User: The target is a sigma-70 family RNA polymerase sigma factor from Sphingobacteriaceae, possibly just one domain: MADNFINHHVNDWVAGDERAFKKVFDYYLPKLTAASFRSIKKREESEELALNVLLNIWQYKFHIHTINDFEDYLYGILRNQISRYNRKKLLLTDELDSVPLSNLGTVDHPELSIHELQLRYEIALSKLPTKQREVFLLSREQGMSQKQIAQQKNISVNTVNNQITASLKFLRKEFQDYPEALPVILLIGTTAAYQLIHH

The starting design is an 88-residue minibinder: MSEEERKERERERLRRRIAELSNQLVDVMIELEHLEPGSPEARERNRELIRLAAQAEDALNELVDVVLPPERRGKRKRFLRVVFSPVR

Predicted complex (target, then binder):
């Protein structure tokens, strides 16, 4: 019942009625905030993540018309925002934010930290061809399906699959000297991480 | 064997185990990219991915325990659980 009301405003917004977005915003902000709070338990941060989700869809309005289920898309973005928040939280934990990655296993980097891992991941991503990197980030950081990515990039699903496969193989090779970091990088945004948390 | 040598052996053992699990994770993730979502084959590969991820989490937590002072062990959240808190 409420679905038809809010979907009407989403359609109006996508069709060019910018004032319809306020109704979409007012409807979803408390819902996204509550969903975020169940995970991170901090009120101000939960509202900030919910706001970031709504700003993300505002910025990318023009591909919303390709989305079969707007609500699923919206909560997919929220899940990715929570994953990014939890990566920052890992850097702030007392036990882990001062533990160099060299202590975890590599002899070549005695002072490596979680911040250094994030920098090395960003450097590794910058080595990917631009289009391949964009596909990989849409999959891993934005939680988009292969179909959604194919539609947005105007390429085949098979091309999406091959670009993600090539990116995974590249990351495996790039991080072969840092085996303790690789599971974290590979599991960002995957179903396996979700299942571990809930089971 | 000294205590430092024993800790170094255990650290290296865990590093090798994590490397093996990481290679298996990549292989399963690549297989999943070429399977139909929701198919029986994809569901089986997802179950394997979950099993491998749990083993990698356990190995990472063991590695952290080897390098942390004893008084700090047991007070931290598990490494992967903190990183991958999902939306509800």
């Amino acid at each position: 019942m409420a679905d038809n009301f809010i979907n009407h405003h989403v359609n109006d917004w996508v069709a060019g009625d910018e004032r319809a977005f306020k109704k979409v915003f007012d409807y979803y902000l408390p819902k996204l905030t509550a969903a975020s709070f169940r995970s991170i338990k901090k009120r101000e941060e939960s509202e900030e993540l919910a706001l970031n989700v709504l700003l993300n869809i505002w910025q990318y309005k023009f591909h919303i018309h390709t989305i079969n289920d707007f609500e699923d898309y919206l909560y997919g973005i929220l899940r990715n925002q929570i994953s990014r928040y939890n990566r920052k939280k890992l850097l702030l934990t007392d036990e882990l934010d001062s533990v160099p990655l060299s202590n975890l296993g590599t002899v070549d980097h005695p002072e490596l930290s979680i911040h250094e891992l994030q920098l090395r991941y960003e450097i590794a991503l910058s080595k990917l061809p631009t289009k391949q990197r964009e596909v990989f980030l849409l999959s891993r950081e934005q939680g988009m399906s292969q179909k959604q990515i194919a539609q947005q990039k105007n390429i085949s699903v098979n091309t999406v699959n091959n670009q993600i496969t090539a990116s995974l193989k590249f990351l495996r090779k790039e991080f072969q000297d840092y085996p303790e970091a690789l599971p974290v990088i590979l599991l960002i945004g995957t179903t396996a991480a979700y299942q571990l948390i809930h089971h | 064997m000294s205590e430092e040598e024993r800790k170094e052996r255990e650290r290296e053992r865990l590093r090798r185990r994590i490397a093996e699990l990481s290679n298996q994770l990549v292989d399963v993730m690549i297989e999943l990219e070429h399977l139909e979502p929701g198919s029986p084959e994809a569901r089986e590969r997802n179950r394997e991915l979950i099993r491998l991820a749990a083993q990698a989490e356990d190995a990472l937590n063991e590695l952290v325990d080897v390098v942390l002072p004893p008084e700090r062990r047991g007070k931290r959240k598990r490494f992967l659980r903190v990183v991958f808190s999902p939306v509800r």

Where does it sit?

Model: Binder helix 1 lies against target residues from N161 to L186, with salt bridges from binder R15 to target E180 and binder D27 to target R172. Helices 2 and 3 meet a largely nonpolar target surface that includes P183, V184 and L187. All structures and outcomes here are computed predictions, untested by experiment.

User: Binder A56, in helix 2, rests on target P183. Is A to I at position 56 expected to enhance or reduce affinity?

Model: It is expected to do neither, so the starting sequence remains the working design. Isoleucine still meets target P183, while the binder shifts and trades helix 1 contacts. The gains and losses may cancel.

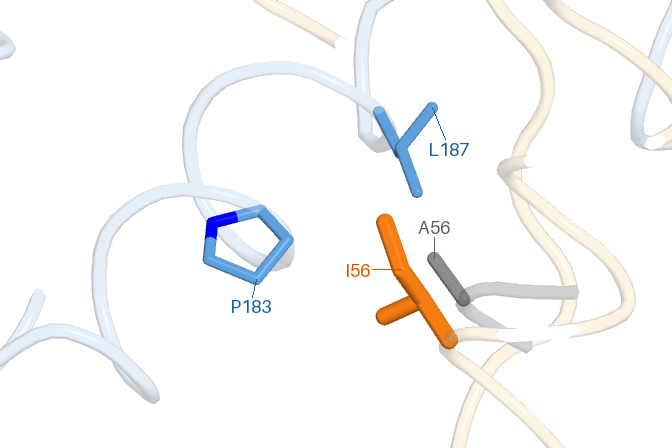
A to I at position 56 beside target P183 and L187, with the old side chain gray, the new one orange and target residues blue. Here and below, any dashes link polar atoms that lie close in one sampled model; the text goes by what most predictions agree on, which may be fewer bonds.

User: Binder E33, in helix 1, hydrogen-bonds with target Q146 and N161 and touches I164. Is E to K at position 33 better, worse or the same for binding?

Model: Far worse in the prediction, with no reliable placement of the binder. Reversing the charge probably disrupts that polar network.

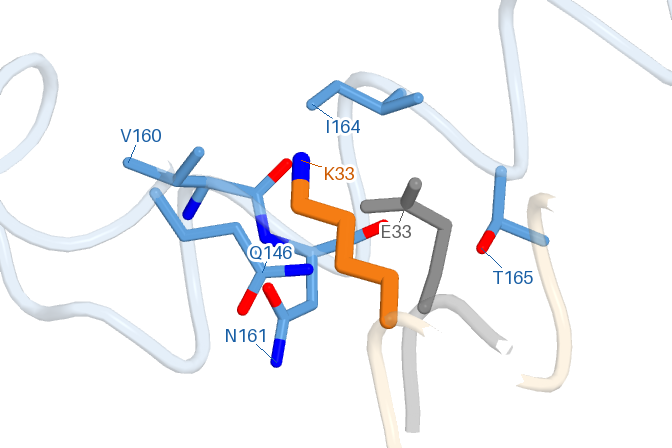
E to K at position 33, overlaid on the earlier pose, near target Q146, N161 and I164.

User: Binder I18, in helix 1, contacts target P179 and P183, while binder R76, in helix 3, has no steady partner. What follows from I to M at position 18 with R to S at position 76?

Model: Decline, predicted to be large. The binder has no convincing position on the target. Methionine may fit the prolines poorly, but neither replacement can be blamed alone.

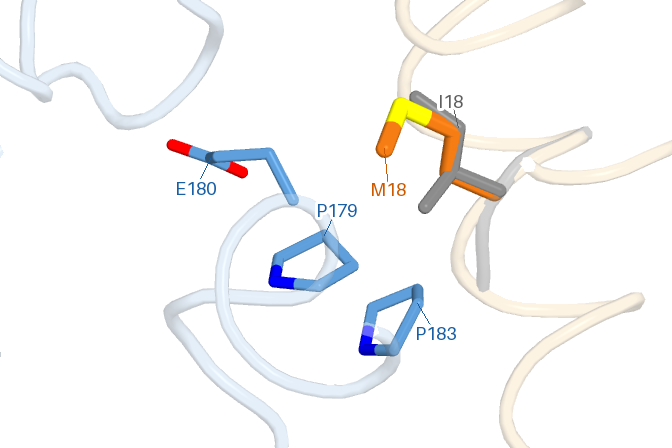
I to M at position 18, overlaid on the earlier pose, near target P179, E180 and P183.

User: At the binder's tail, V87 contacts target L78, R79 and I82, and binder R88 meets target R38 and H198. Does V to T at position 87 with R to Y at position 88 weaken binding?

Model: No, predicted binding is about unchanged, and the working design stays. The binder sits differently, with the new residues only grazing target K22 and R19, respectively. The original tail contacts therefore seem dispensable.

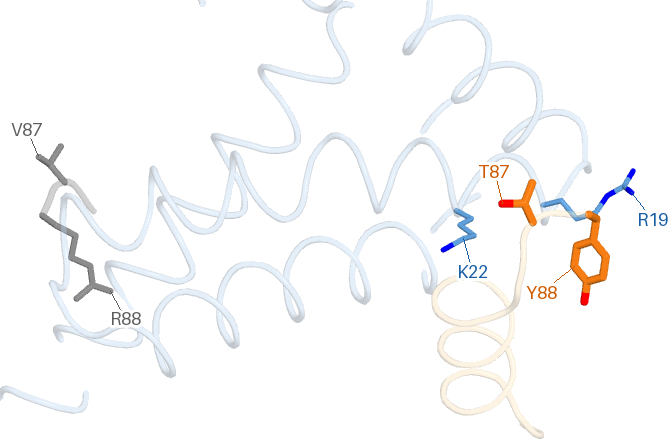
V to T at position 87 and R to Y at position 88 near target R19 and K22, with the old binder overlaid on the new pose.

User: Binder I50, in helix 2, lies against target A192 and Q195. What is the expected outcome of I to R at position 50?

Model: Probably much improved binding, and this becomes the working design. Arginine itself finds no steady partner, but the binder shifts, bringing its V83, F84 and P86 onto target V184, P183 and T191, respectively. A charged side chain that prefers water may favor this seating of helix 3, despite some contacts lost elsewhere.

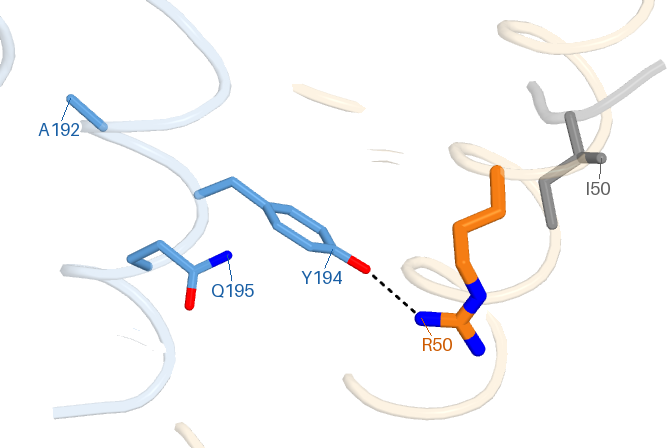
I to R at position 50, with target A192, Y194 and Q195.

User: Binder F79, in helix 3, now nestles among target L90, I114 and V184. Is F to V at position 79 expected to enhance or reduce affinity?

Model: It is expected to reduce it greatly. Valine meets target L96 instead, and the newly gained helix 3 contacts disappear as the binder moves. It is probably too short to span the nonpolar patch.

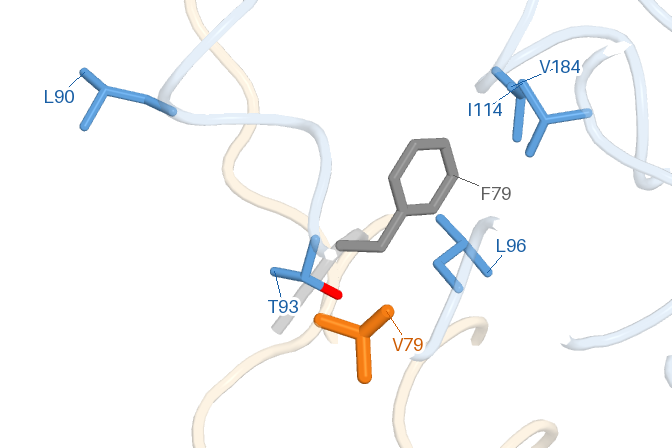
F to V at position 79, with target L90, L96, I114 and V184.

User: Binder R43, in helix 2, makes no lasting target contact. Is R to M at position 43 better, worse or the same as the working design?

Model: Far worse, as modelled. Methionine also lacks a partner, and the binder shifts, parting its F84 and P86 from target P183 and T191. Contacts at position 43 do not explain this.

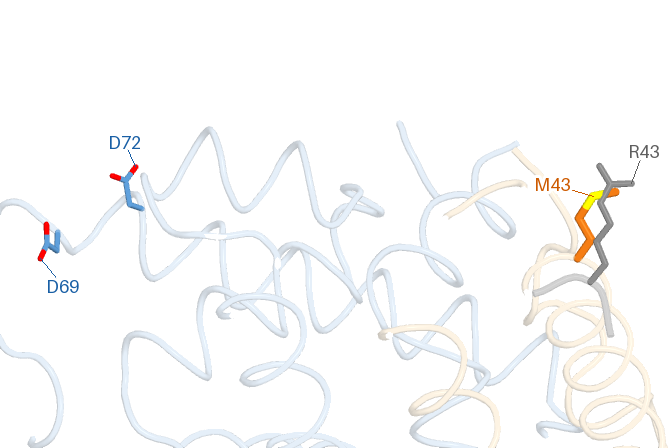
R to M at position 43, with target D69 and D72.

User: Binder L25, in helix 1, leans on target P183. Describe the binding consequence of L to Y at position 25.

Model: Decline, and a large predicted one. Tyrosine meets target L186 instead, and binder P86 leaves target T191. The bulkier, more polar ring may push the binder out of register.

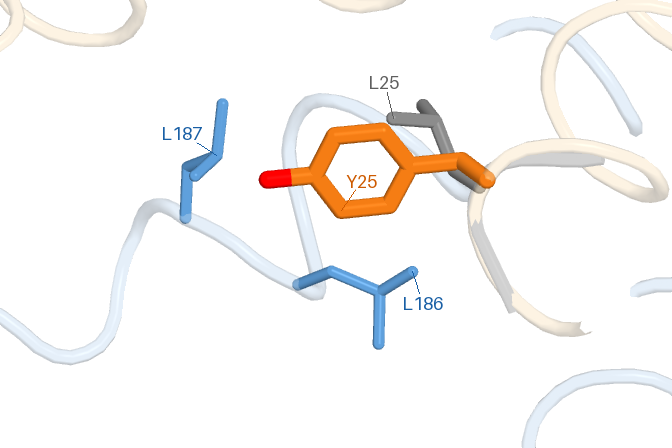
L to Y at position 25 near target L186 and L187, with the old binder overlaid on the new pose.

User: Binder N23, in helix 1, only brushes target R172. Does N to S at position 23 make a weaker binder?

Model: No, modelled binding is about the same, and the replacement is not kept. Serine brushes the same residue, and binder V87 gains target L187. This peripheral position seems to accept either small polar side chain.

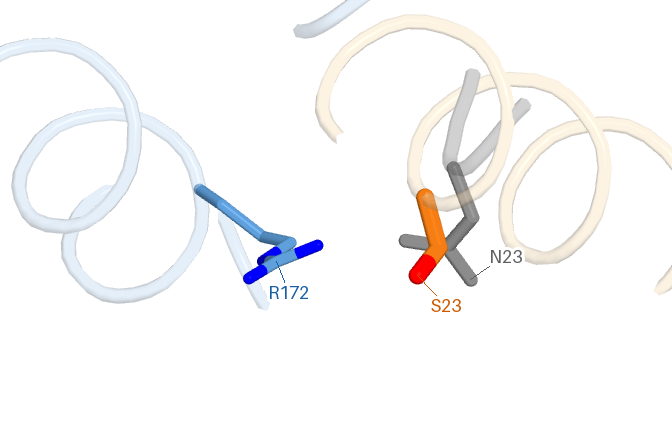
N to S at position 23 beside target R172.

User: Binder N46, in helix 2, grazes target Y194 and H198, while binder F79 sits against target L90, I114 and V184. What is expected from N to L at position 46 with F to H at position 79?

Model: Probably much diminished binding. Leucine gains target Y194 and I197, but histidine moves to target T93, and binder V83 and F84 lose contacts. Polar histidine plausibly suits the patch poorly. That fits the sensitivity seen with valine, though this pair does not separate the effects.

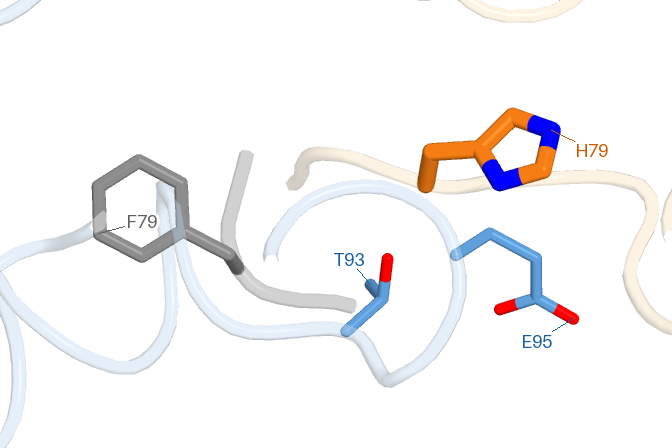
F to H at position 79 near target T93 and E95, with the old binder overlaid on the new pose.

User: Back at binder L25, against target P183, is L to D at position 25 expected to enhance or reduce affinity?

Model: It is expected to reduce it sharply, and no dependable pose emerges. Burying a charge on this nonpolar surface is probably costly. Together with tyrosine, this suggests that both leucine's size and its hydrophobicity matter.

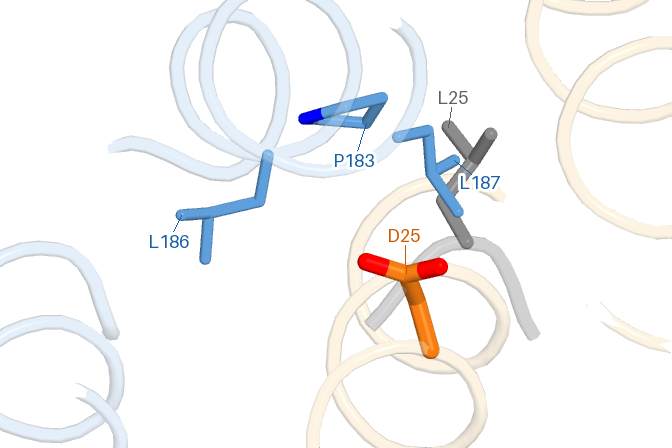
L to D at position 25, with target P183, L186 and L187.

User: Binder K75, in helix 3, just reaches target S98. Is K to E at position 75 better, worse or the same?

Model: About the same by prediction, so lysine stays. Glutamate holds no steady contact, and a shift brings binder V67 onto target H109. The lysine probably contributes little in this design.

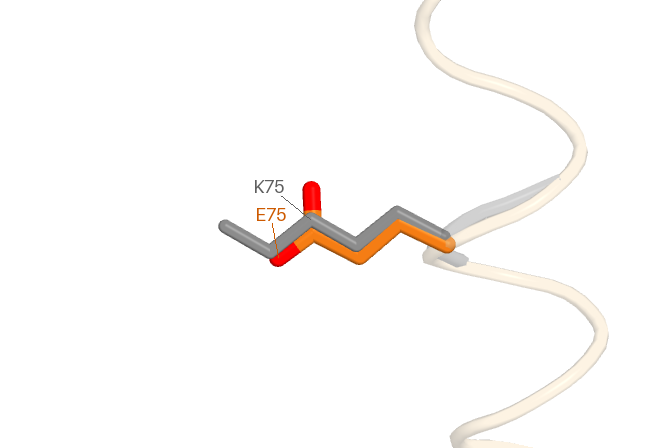
K to E at position 75, with the old binder overlaid on the new pose and no target residue near enough to draw.

User: Binder L80, in helix 3, lightly touches target V184. What does L to I at position 80 mean for binding?

Model: Decline, according to the prediction. Isoleucine contacts target I188, but binder F79 and V83 lose target V184, and binder F84 loses target P183. Branching near the backbone may unsettle helix 3, outweighing new helix 1 contacts.

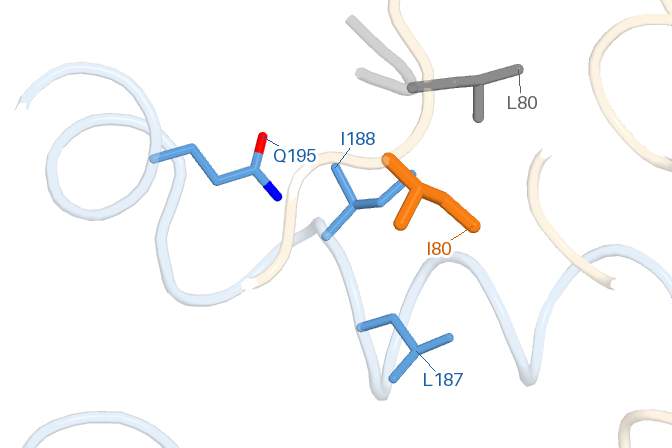
L to I at position 80 near target L187, I188 and Q195, with the old binder overlaid on the new pose.

User: In helix 1, binder A19 skims target P179, and binder H34 skims target N161, N162 and T165. Does A to G at position 19 with H to W at position 34 weaken binding?

Model: No, predicted binding is stronger, and both enter the working design. Glycine still skims target P179, while tryptophan lies against target N161 and N162 and hydrogen-bonds to T165. Binder E33 and V87 also gain contacts. The larger ring may supply useful reach, but its effect is not isolated from glycine's.

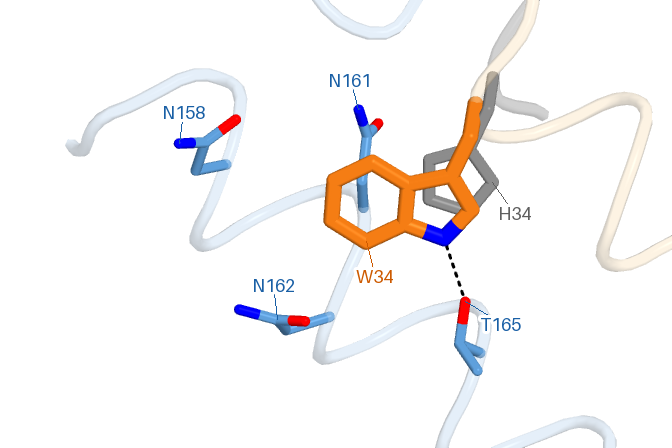
H to W at position 34, with target N158, N161, N162 and T165.

User: Binder L49, in helix 2, contacts target I197. What is the expected outcome of L to Y at position 49?

Model: Probably unchanged binding, so leucine stays. Tyrosine meets target L187 instead, and binder K75 gains target I114. One nonpolar contact apparently substitutes for another.

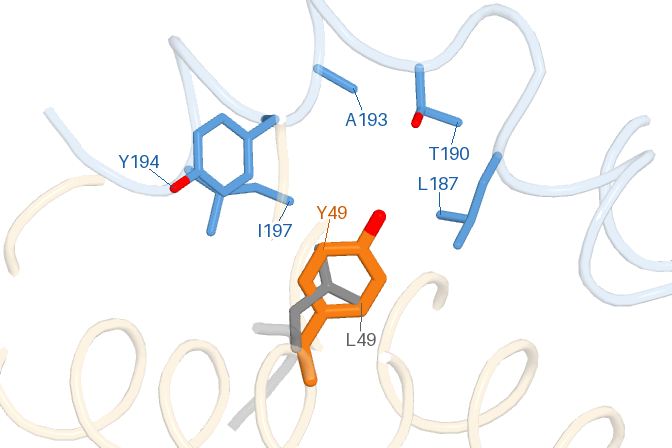
L to Y at position 49, with target L187, Y194 and I197.

User: Binder W34 rests on target N161 and N162 and hydrogen-bonds to T165. Is W to Q at position 34 expected to enhance or reduce affinity?

Model: Neither is expected, and the working design keeps tryptophan. Glutamine hydrogen-bonds to target N161, which may compensate for the lost contacts. This polar patch does not seem to require an aromatic ring.

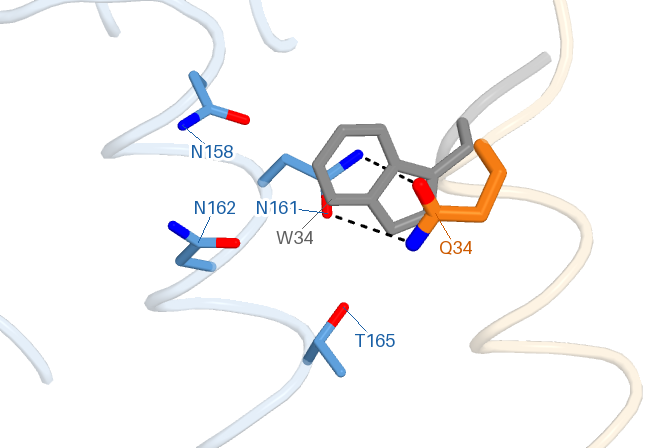
W to Q at position 34, with target N158, N161, N162 and T165.

User: Binder V67, in helix 2, touches target E111, and binder V82, in helix 3, touches target N86 and R87. Is V to A at both positions 67 and 82 better, worse or the same?

Model: The same, roughly, as computed, and neither is kept. Binder A67 grazes target P110, while binder A82 makes a backbone hydrogen bond with target S83. Valine's bulk may matter little beside these polar residues.

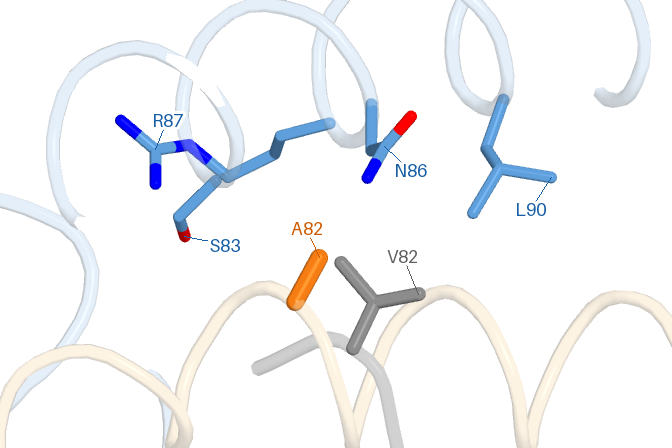
V to A at position 82, with target S83, N86, R87 and L90.

User: Binder R76, in helix 3, now hydrogen-bonds to the backbone of target L112. Describe the consequence of R to M at position 76.

Model: Improvement, as predicted, and the working design takes it. Methionine settles against target L112, S113, I114 and L117, and binder K75 gains target I114. A flexible nonpolar chain probably suits this mostly hydrophobic patch better than a charged one.

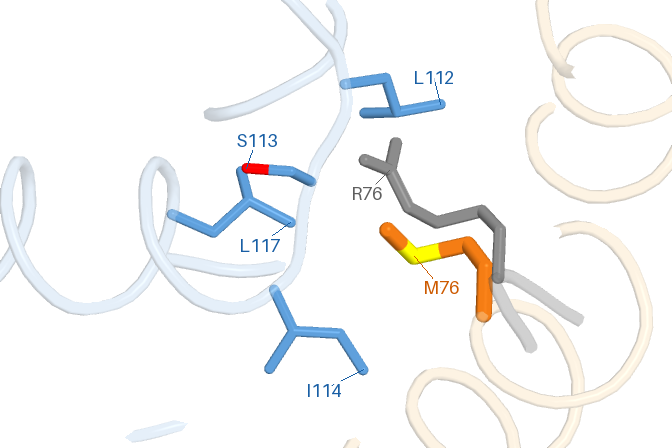
R to M at position 76, with target L112, S113, I114 and L117.

User: Which design is best overall?

Model: It combines A to G at position 19, H to W at position 34, I to R at position 50 and R to M at position 76. It has a confidently modelled interface and is predicted to bind far better than the start. Its sequence is: MSEEERKERERERLRRRIGELSNQLVDVMIELEWLEPGSPEARERNRELRRLAAQAEDALNELVDVVLPPERRGKMKRFLRVVFSPVR

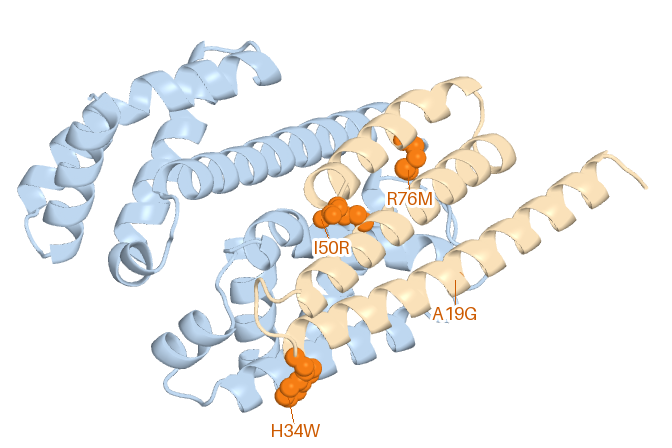
The final complex, with the target pale blue, the binder pale orange and side chains that differ from the start as orange spheres.

User: What does this target want from a binder?

Model: The predictions favor nonpolar coverage of target P183 to I188, supplied by binder I18, V26, M29, V83 and F84, with leucine retained at position 25. They also favor phenylalanine at 79 against target L90 and I114, and methionine at 76 against target L112 to L117.

Around this core, they favor complementary polar groups. In the final model, binder R15, D27, E33 and K75 form salt bridges with target E180, R172, R140 and D97, respectively, though position 75 tolerates charge reversal in an earlier design. Position 34 accepts tryptophan or glutamine, each making a hydrogen bond. Arginine is preferred to the nonpolar alternatives at 43 and 50, despite lacking steady target contacts.

The predictions argue against lysine at 33, tyrosine or aspartate at 25, isoleucine at 80, and a small or possibly a polar side chain at 79. They generally disfavor a new local contact that costs helix 3 its seating.